The target was large ribosomal subunit protein uL13 from Haloarcula marismortui.

Target sequence: MSVAEFDADVIVDARDCIMGRVASQVAEQALDGETVAVVNAERAVITGREEQIVEKYEKRVDIGNDNGYFYPKRPDGIFKRTIRGMLPHKKQRGREAFESVRVYLGNPYDEDGEVLDGTSLDRLSNIKFVTLGEISETLGANKTW

Starting nanobody, numbered sequentially like the target: QWQLVESGGGLVQAGGSLRLSCTASGFTVSSRPMGWYRQTAGNEREWVALIFRLGYTFYADSVKGRFTISRDNAKNTVYLQMNSLKPEDTAVYYCTADKGRLYFDPDNLYWGQGTPVTVSS

A model of the two together, with the target as the first chain:
Amino acid sequence: MSVAEFDADVIVDARDCIMGRVASQVAEQALDGETVAVVNAERAVITGREEQIVEKYEKRVDIGNDNGYFYPKRPDGIFKRTIRGMLPHKKQRGREAFESVRVYLGNPYDEDGEVLDGTSLDRLSNIKFVTLGEISETLGANKTW
Amino acid sequence: QWQLVESGGGLVQAGGSLRLSCTASGFTVSSRPMGWYRQTAGNEREWVALIFRLGYTFYADSVKGRFTISRDNAKNTVYLQMNSLKPEDTAVYYCTADKGRLYFDPDNLYWGQGTPVTVSS
Repeated sequence: MSVAEFDADVIVDARDCIMGRVASQVAEQALDGETVAVVNAERAVITGREEQIVEKYEKRVDIGNDNGYFYPKRPDGIFKRTIRGMLPHKKQRGREAFESVRVYLGNPYDEDGEVLDGTSLDRLSNIKFVTLGEISETLGANKTW
Repeated sequence: QWQLVESGGGLVQAGGSLRLSCTASGFTVSSRPMGWYRQTAGNEREWVALIFRLGYTFYADSVKGRFTISRDNAKNTVYLQMNSLKPEDTAVYYCTADKGRLYFDPDNLYWGQGTPVTVSS
């Protein structure tokens, strides 16, 4: 039995998948009119140099606090903001697409999500990476998932 | 001052199971990414499994569903449970600890001495 109030056309599994690649494809699906749920967001991975990635997210949190706006520290919020950044927010279609996407920690649905082509981390044996859950903790989020 | 001591390797029949152990000293196994690599004859070391500080695990495609990485913090030990073994799994298996705490960085690993595993047909 699904706990989710959100009836998704597509359920996407972010487990062991590169967050930016998943977000790009989800943004395209949403612009095509799909209602998309992303599950297991805490298990998504971020590649690249540790100092650059940590500095990037810490700076985003700092800018948000300085402006009185909240930048999300939890994996689902971070992931959803990444998707938002790939949508044309100035246009009504982009705003509607963003509203048709939800991101979850764990999987609230009765069925497994699908792994999108080209998003999985597999076969990248010499690449540096960290989970979104680990990044979220370093930003000060309490692990409730 | 860090030490990683692997054990549990040996000869096993195809389809069998084996559990490797890696006991750490000088640091706690829950404080950083830990992992297992393997090296077949004539090849480079290849990644097998990882466990991150928060307990998230990752596996190479060739071992998914057959191998399980875990740890026992009280014993400061990391395990690799290897089931449904195939002759292709024959290798020297190495325990690794990332020298950093957050990222898995394959260029920043501390290595154990290795434990040989032979899977016979």

All structures and effects of sequence changes here were computed predictions, not measurements.

## Variant 1: Y103F

Consider Y103F, in the binder's CDR3. Relative to the starting design, our first incumbent, predicted affinity was sharply lowered. The tyrosine had rested against target E50, I53, K128, F129 and V130. Only its hydroxyl was removed, yet the binder could no longer be placed reliably. The contacts did not explain why.

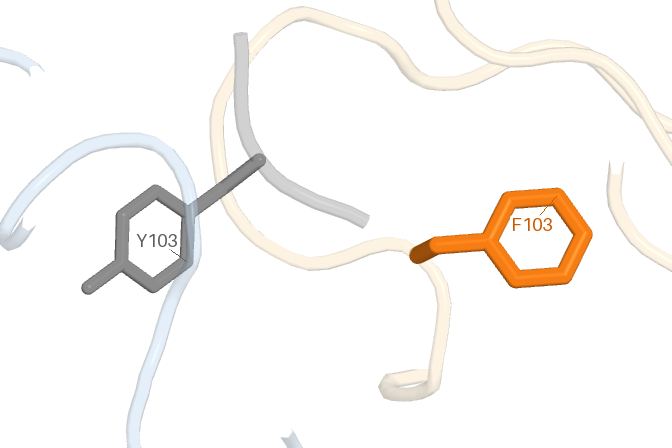
Y103F, with the old binder laid onto the new pose, the old side chain gray and the new orange; target residues, blue elsewhere, were too distant to draw. The close-ups each come from a single predicted structure, whose polar contacts are dashed; some don't hold up in repeat predictions, and the text doesn't count them.

## Variant 2: Y56F

As for Y56F, in CDR2, this variant was predicted to bind much like the incumbent, which stayed. The ring still lay against target E42, R43, T131, G133 and E134, while a hydrogen bond to target W145 became a packing contact. New backbone hydrogen bonds from binder R53 and L54, to target E134 and K143 respectively, may have compensated.

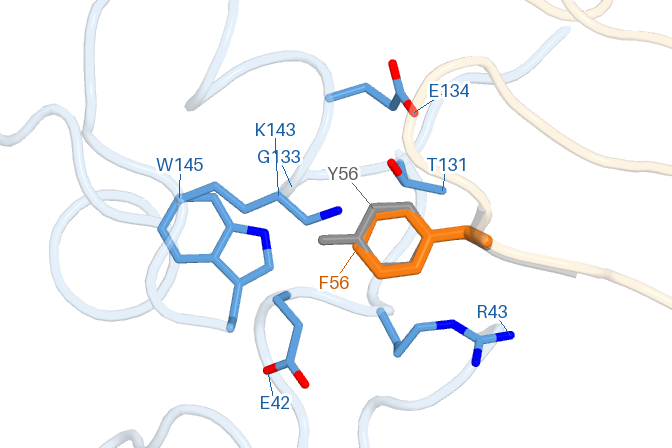
Y56F among target E42, R43, T131, G133, E134, K143 and W145.

## Variant 3: F104E

A quick look at F104E, in CDR3: it seemed to hurt predicted binding badly. The phenylalanine had leaned on target F129, a strand residue, and their backbones had shared a hydrogen bond. With glutamate, no convincing complex emerged, plausibly because a charged group was a poor partner for that aromatic ring.

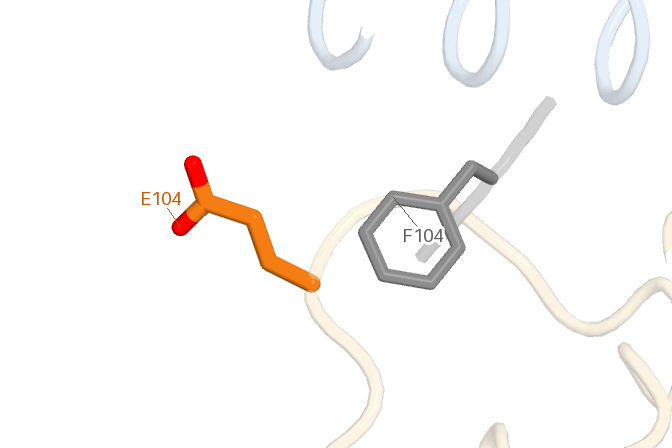
F104E, with the old binder overlaid on the new pose and no target residue near enough to draw.

## Variant 4: L54G

The L54G variant's predicted affinity rose above the incumbent's. This CDR2 replacement gave up leucine's packing against target E134 and E137, but kept the backbone hydrogen bond to E134 and added one to target K143. Nearby, binder F52 reached target T131, and target E137 traded a salt bridge with binder R53 for a hydrogen bond with binder Y56. Glycine perhaps let the loop settle more comfortably. This became the incumbent.

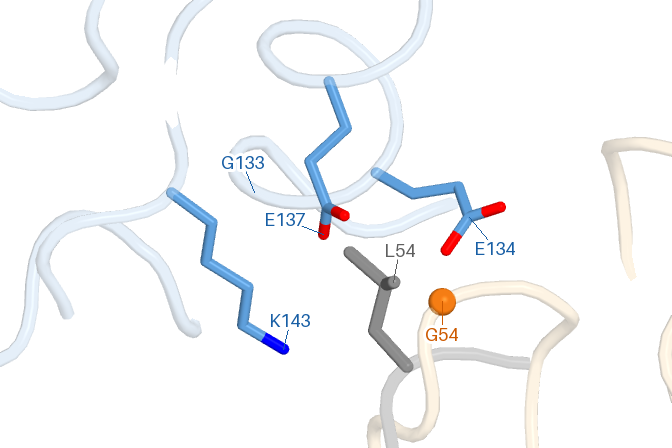
L54G beside target G133, E134, E137 and K143.

## Variant 5: Y103F

Computed affinity following Y103F, now alongside G54, turned out far lower than the incumbent's. The tyrosine had touched target I53, K128, F129 and V130, and phenylalanine again left the binder's placement uncertain. There was no hydrogen bond from the hydroxyl to account for the loss.

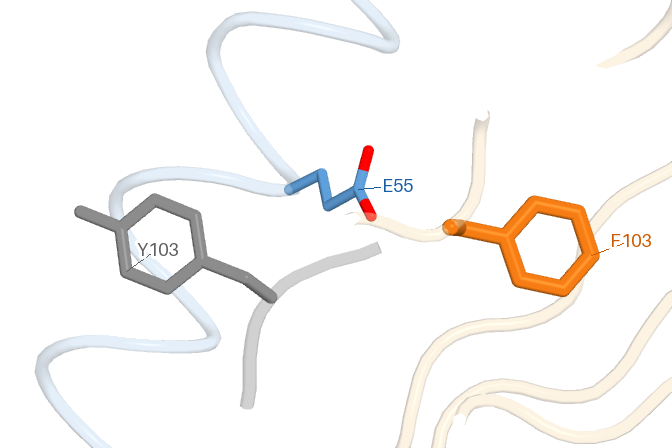
Y103F near target E55, with the old binder superimposed on the new pose.

## Variant 6: Y56L

Take Y56L next. Against the incumbent, modelled affinity was lowered. Leucine retained contact with target R43 and T131, but lost the packing against G133 and E134 and the hydrogen bonds to E137, W145 and the G133 backbone. Binder R53 also lost its salt bridge to target E134. A smaller, branched side chain apparently could not span this patch.

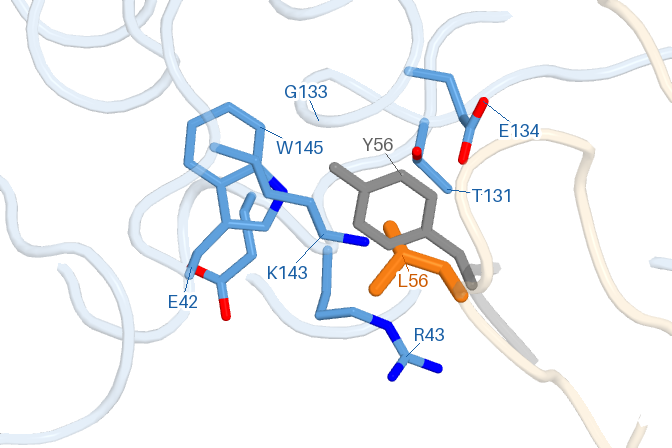
Y56L with target E42, R43, T131, G133, E134, K143 and W145.

## Variant 7: P106M

With P106M, in CDR3, the binder was expected to hold the target far more loosely than the incumbent did. Proline had nestled against target S125, N126 and I127, where a helix gave way to a loop. Methionine yielded no dependable arrangement, so proline's compact, rigid ring may have helped shape CDR3.

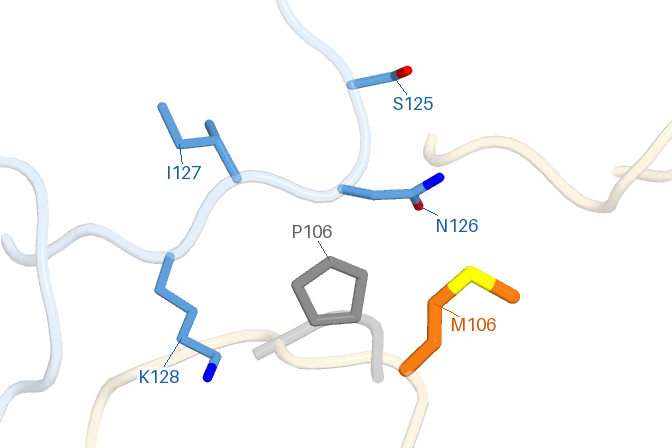
P106M beside target S125, N126, I127 and K128.

## Variant 8: F52L

Briefly, F52L in CDR2: it appeared to damage predicted binding severely. Phenylalanine had pressed against the target strand at F129, V130 and T131, whereas leucine only grazed F129, T131 and E134. Binder R53 and T57 lost their links to target E134 and R43, and new CDR3 contacts did not make up the difference. The broad ring probably helped seat CDR2.

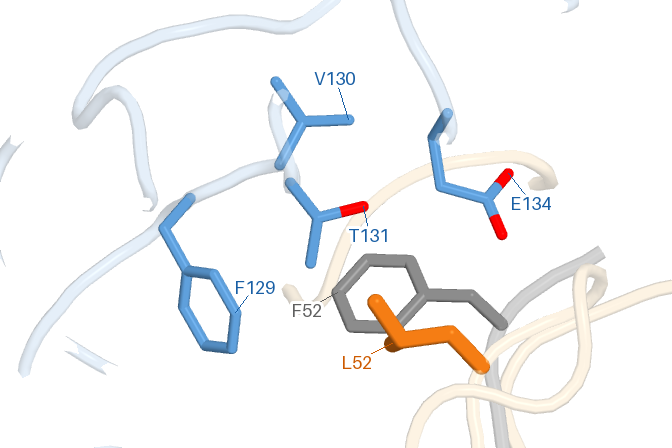
F52L facing target F129, V130, T131 and E134.

## Variant 9: F58H

The F58H variant's computed affinity stayed about level with the incumbent's. In CDR2, phenylalanine had covered target D16, R43, V45, L124, F129 and T131. Histidine kept the F129 contact and formed hydrogen bonds to D16 and T131, suggesting that polar interactions could stand in for some packing. The replacement was not carried forward.

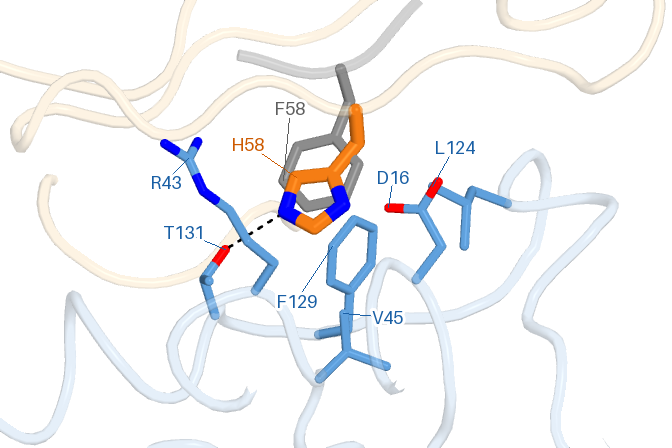
F58H among target D16, R43, V45, L124, F129 and T131.

## Variant 10: G54N

After G54N, predicted affinity came out far below the incumbent's. Glycine's backbone had hydrogen-bonded to target E134 and K143, while the asparagine variant had no trustworthy binding geometry. That left no new contacts from which to read a cause.

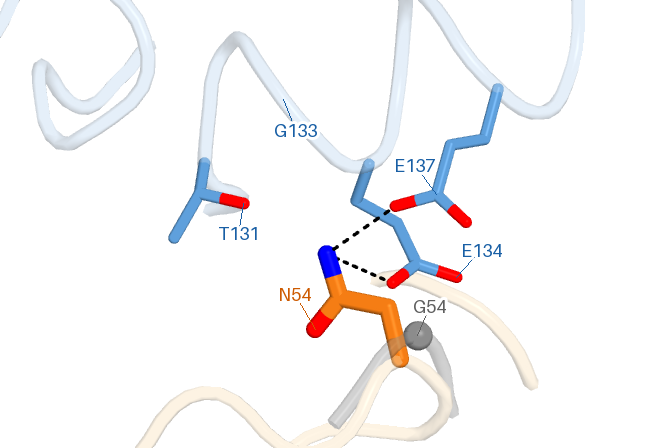
G54N near target T131, G133, E134 and E137.

## Variant 11: Y56K

Now consider Y56K. Relative to the incumbent, expected affinity was greatly reduced. Tyrosine had supplied both a flat surface against target R43, T131, G133 and E134 and several hydrogen bonds. With lysine, the binder's position became unclear. A flexible positive side chain seemed no substitute for the ring, even with target glutamates nearby.

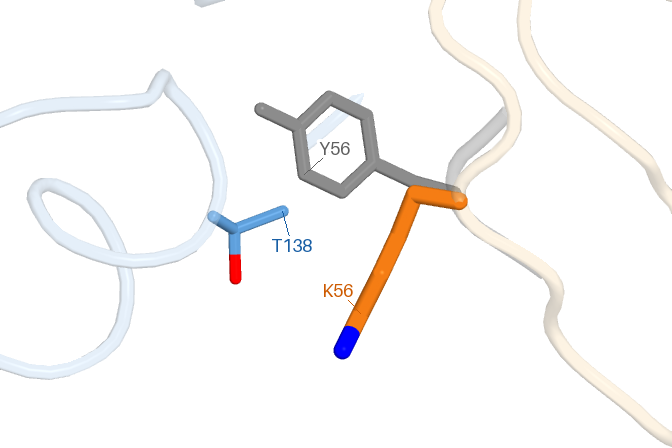
Y56K near target T138, with the old binder laid over the new pose.

## Variant 12: Y103M

Turning to Y103M, the variant was predicted to bind much more weakly than the incumbent. Tyrosine's contacts with target I53, K128, F129 and V130 gave way to an unresolved interface. Methionine offered hydrophobic bulk, but perhaps lacked the flat shape this site needed.

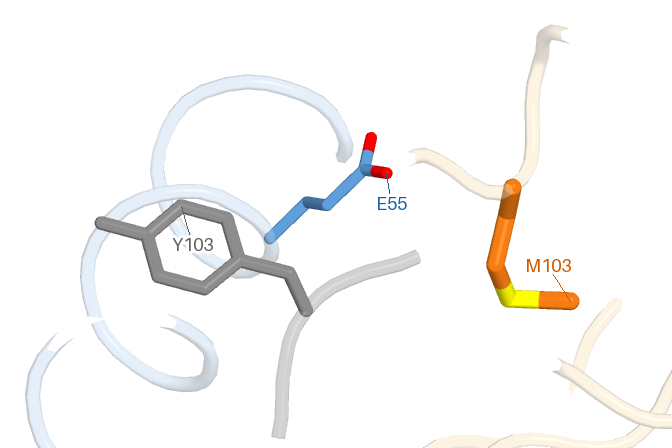
Y103M near target E55, with the old binder aligned to the new pose.

## Variant 13: T57D

A quick pass over T57D, in CDR2: it seemed to help predicted binding. Threonine had made a backbone hydrogen bond to target R43, a helix residue. Aspartate preserved that bond and added a salt bridge to the same arginine. With other contacts unchanged, charge pairing was the likely benefit. The new incumbent carried L54G+T57D.

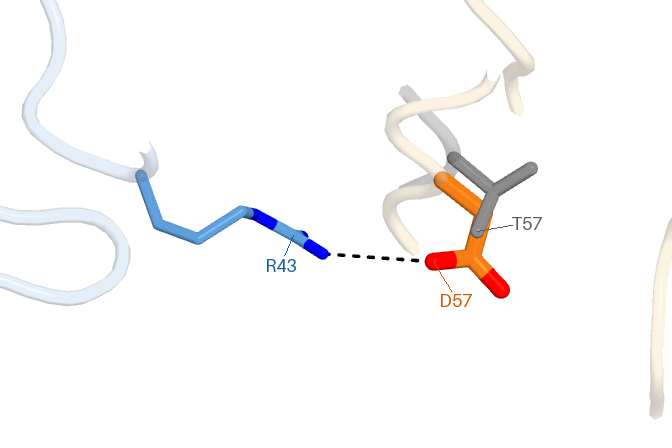
T57D beside target R43.

## Variant 14: Y103F

The Y103F variant's modelled affinity, on top of L54G+T57D, rose above the incumbent's. The ring kept target E50, I53, F129 and V130, left K128, and reached G48 and R49, while a backbone hydrogen bond formed with E50. Binder K64 also gained a salt bridge to target D16. This variant became the incumbent.

Only T57D distinguished it from variant 5. Perhaps firmer anchoring through CDR2 let CDR3 accommodate the replacement, although the contacts did not establish that.

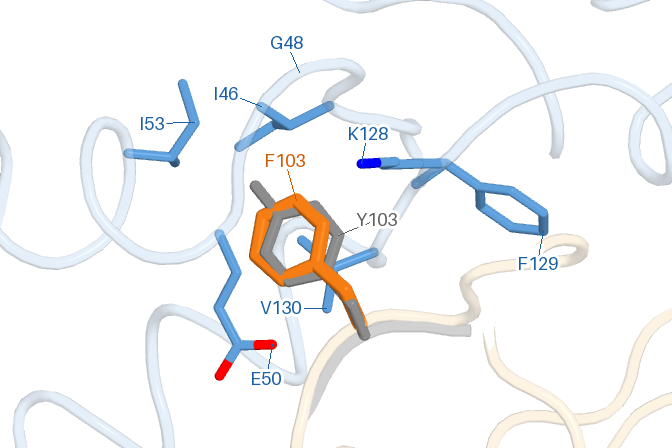
Y103F among target I46, G48, E50, I53, K128, F129 and V130.

## Variant 15: G54Y

Predicted affinity following G54Y turned out essentially unchanged, and the incumbent stayed. Tyrosine lost the backbone hydrogen bond to target K143, kept the one to E134, and lay against E134 and E137. That packing may have offset the loss, and it suggested that bulk alone was no obstacle here.

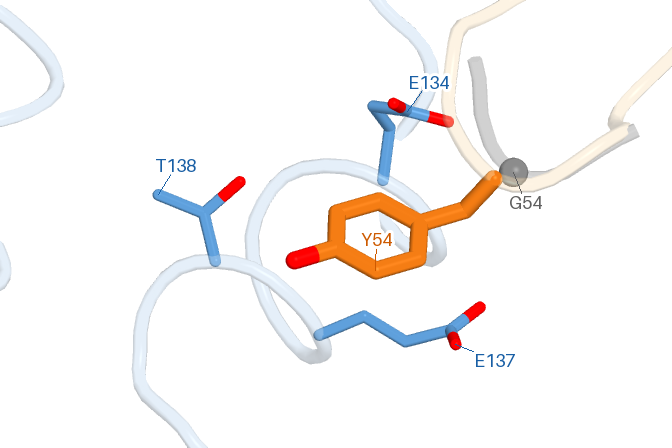
G54Y against target E134, E137 and T138.

## Variant 16: G54K

Consider G54K. Compared with the incumbent, computed affinity was lowered. Lysine likewise kept the backbone bond to target E134, lost the one to K143, and touched E134 and E137, but formed no salt bridge despite their opposite charge. The drop may have reflected losses elsewhere, including binder Y56's contact with target T131 and binder K64's bridge to target D16.

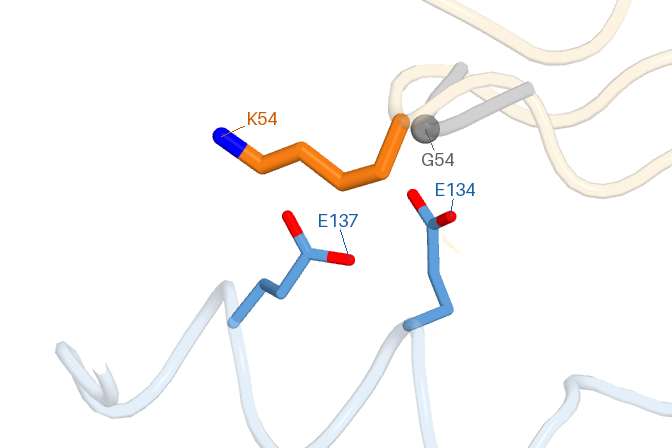
G54K beside target E134 and E137.

## What the target favored

The best design overall carried L54G+T57D+Y103F. It was predicted to bind far better than the starting nanobody, with a confidently modelled interface.

Final sequence: QWQLVESGGGLVQAGGSLRLSCTASGFTVSSRPMGWYRQTAGNEREWVALIFRGGYDFYADSVKGRFTISRDNAKNTVYLQMNSLKPEDTAVYYCTADKGRLFFDPDNLYWGQGTPVTVSS

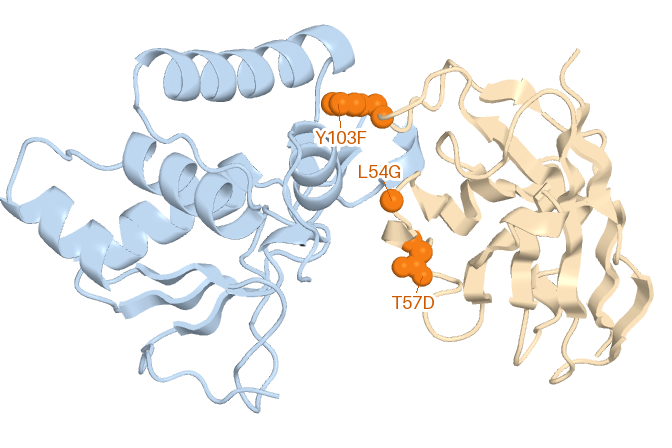
The final complex, with the target pale blue, the binder pale orange and side chains differing from the start as orange spheres.

The predictions favored aromatic side chains around the target's F129 to T131 strand, supplied by binder F52, F58, F103 and F104, with F104 also bonding to the strand's backbone. Histidine was tolerated at binder position 58. At position 56, either tyrosine or phenylalanine suited the patch around target R43 and W145, and proline was preferred to methionine at 106.

Around that core, the favored design paired opposite charges: binder D57 with target R43, binder R53 with target E134, binder K64 with target D16, and binder D105 with target K128. At binder position 54, glycine did better than leucine, lysine or asparagine, and tyrosine about matched it.

The predictions argued against trading the binder's rings for aliphatic or charged side chains at 52, 56, 103 and 104. They favored phenylalanine over tyrosine at 103 only once D57 was present, so the value of that replacement depended on the rest of the binder.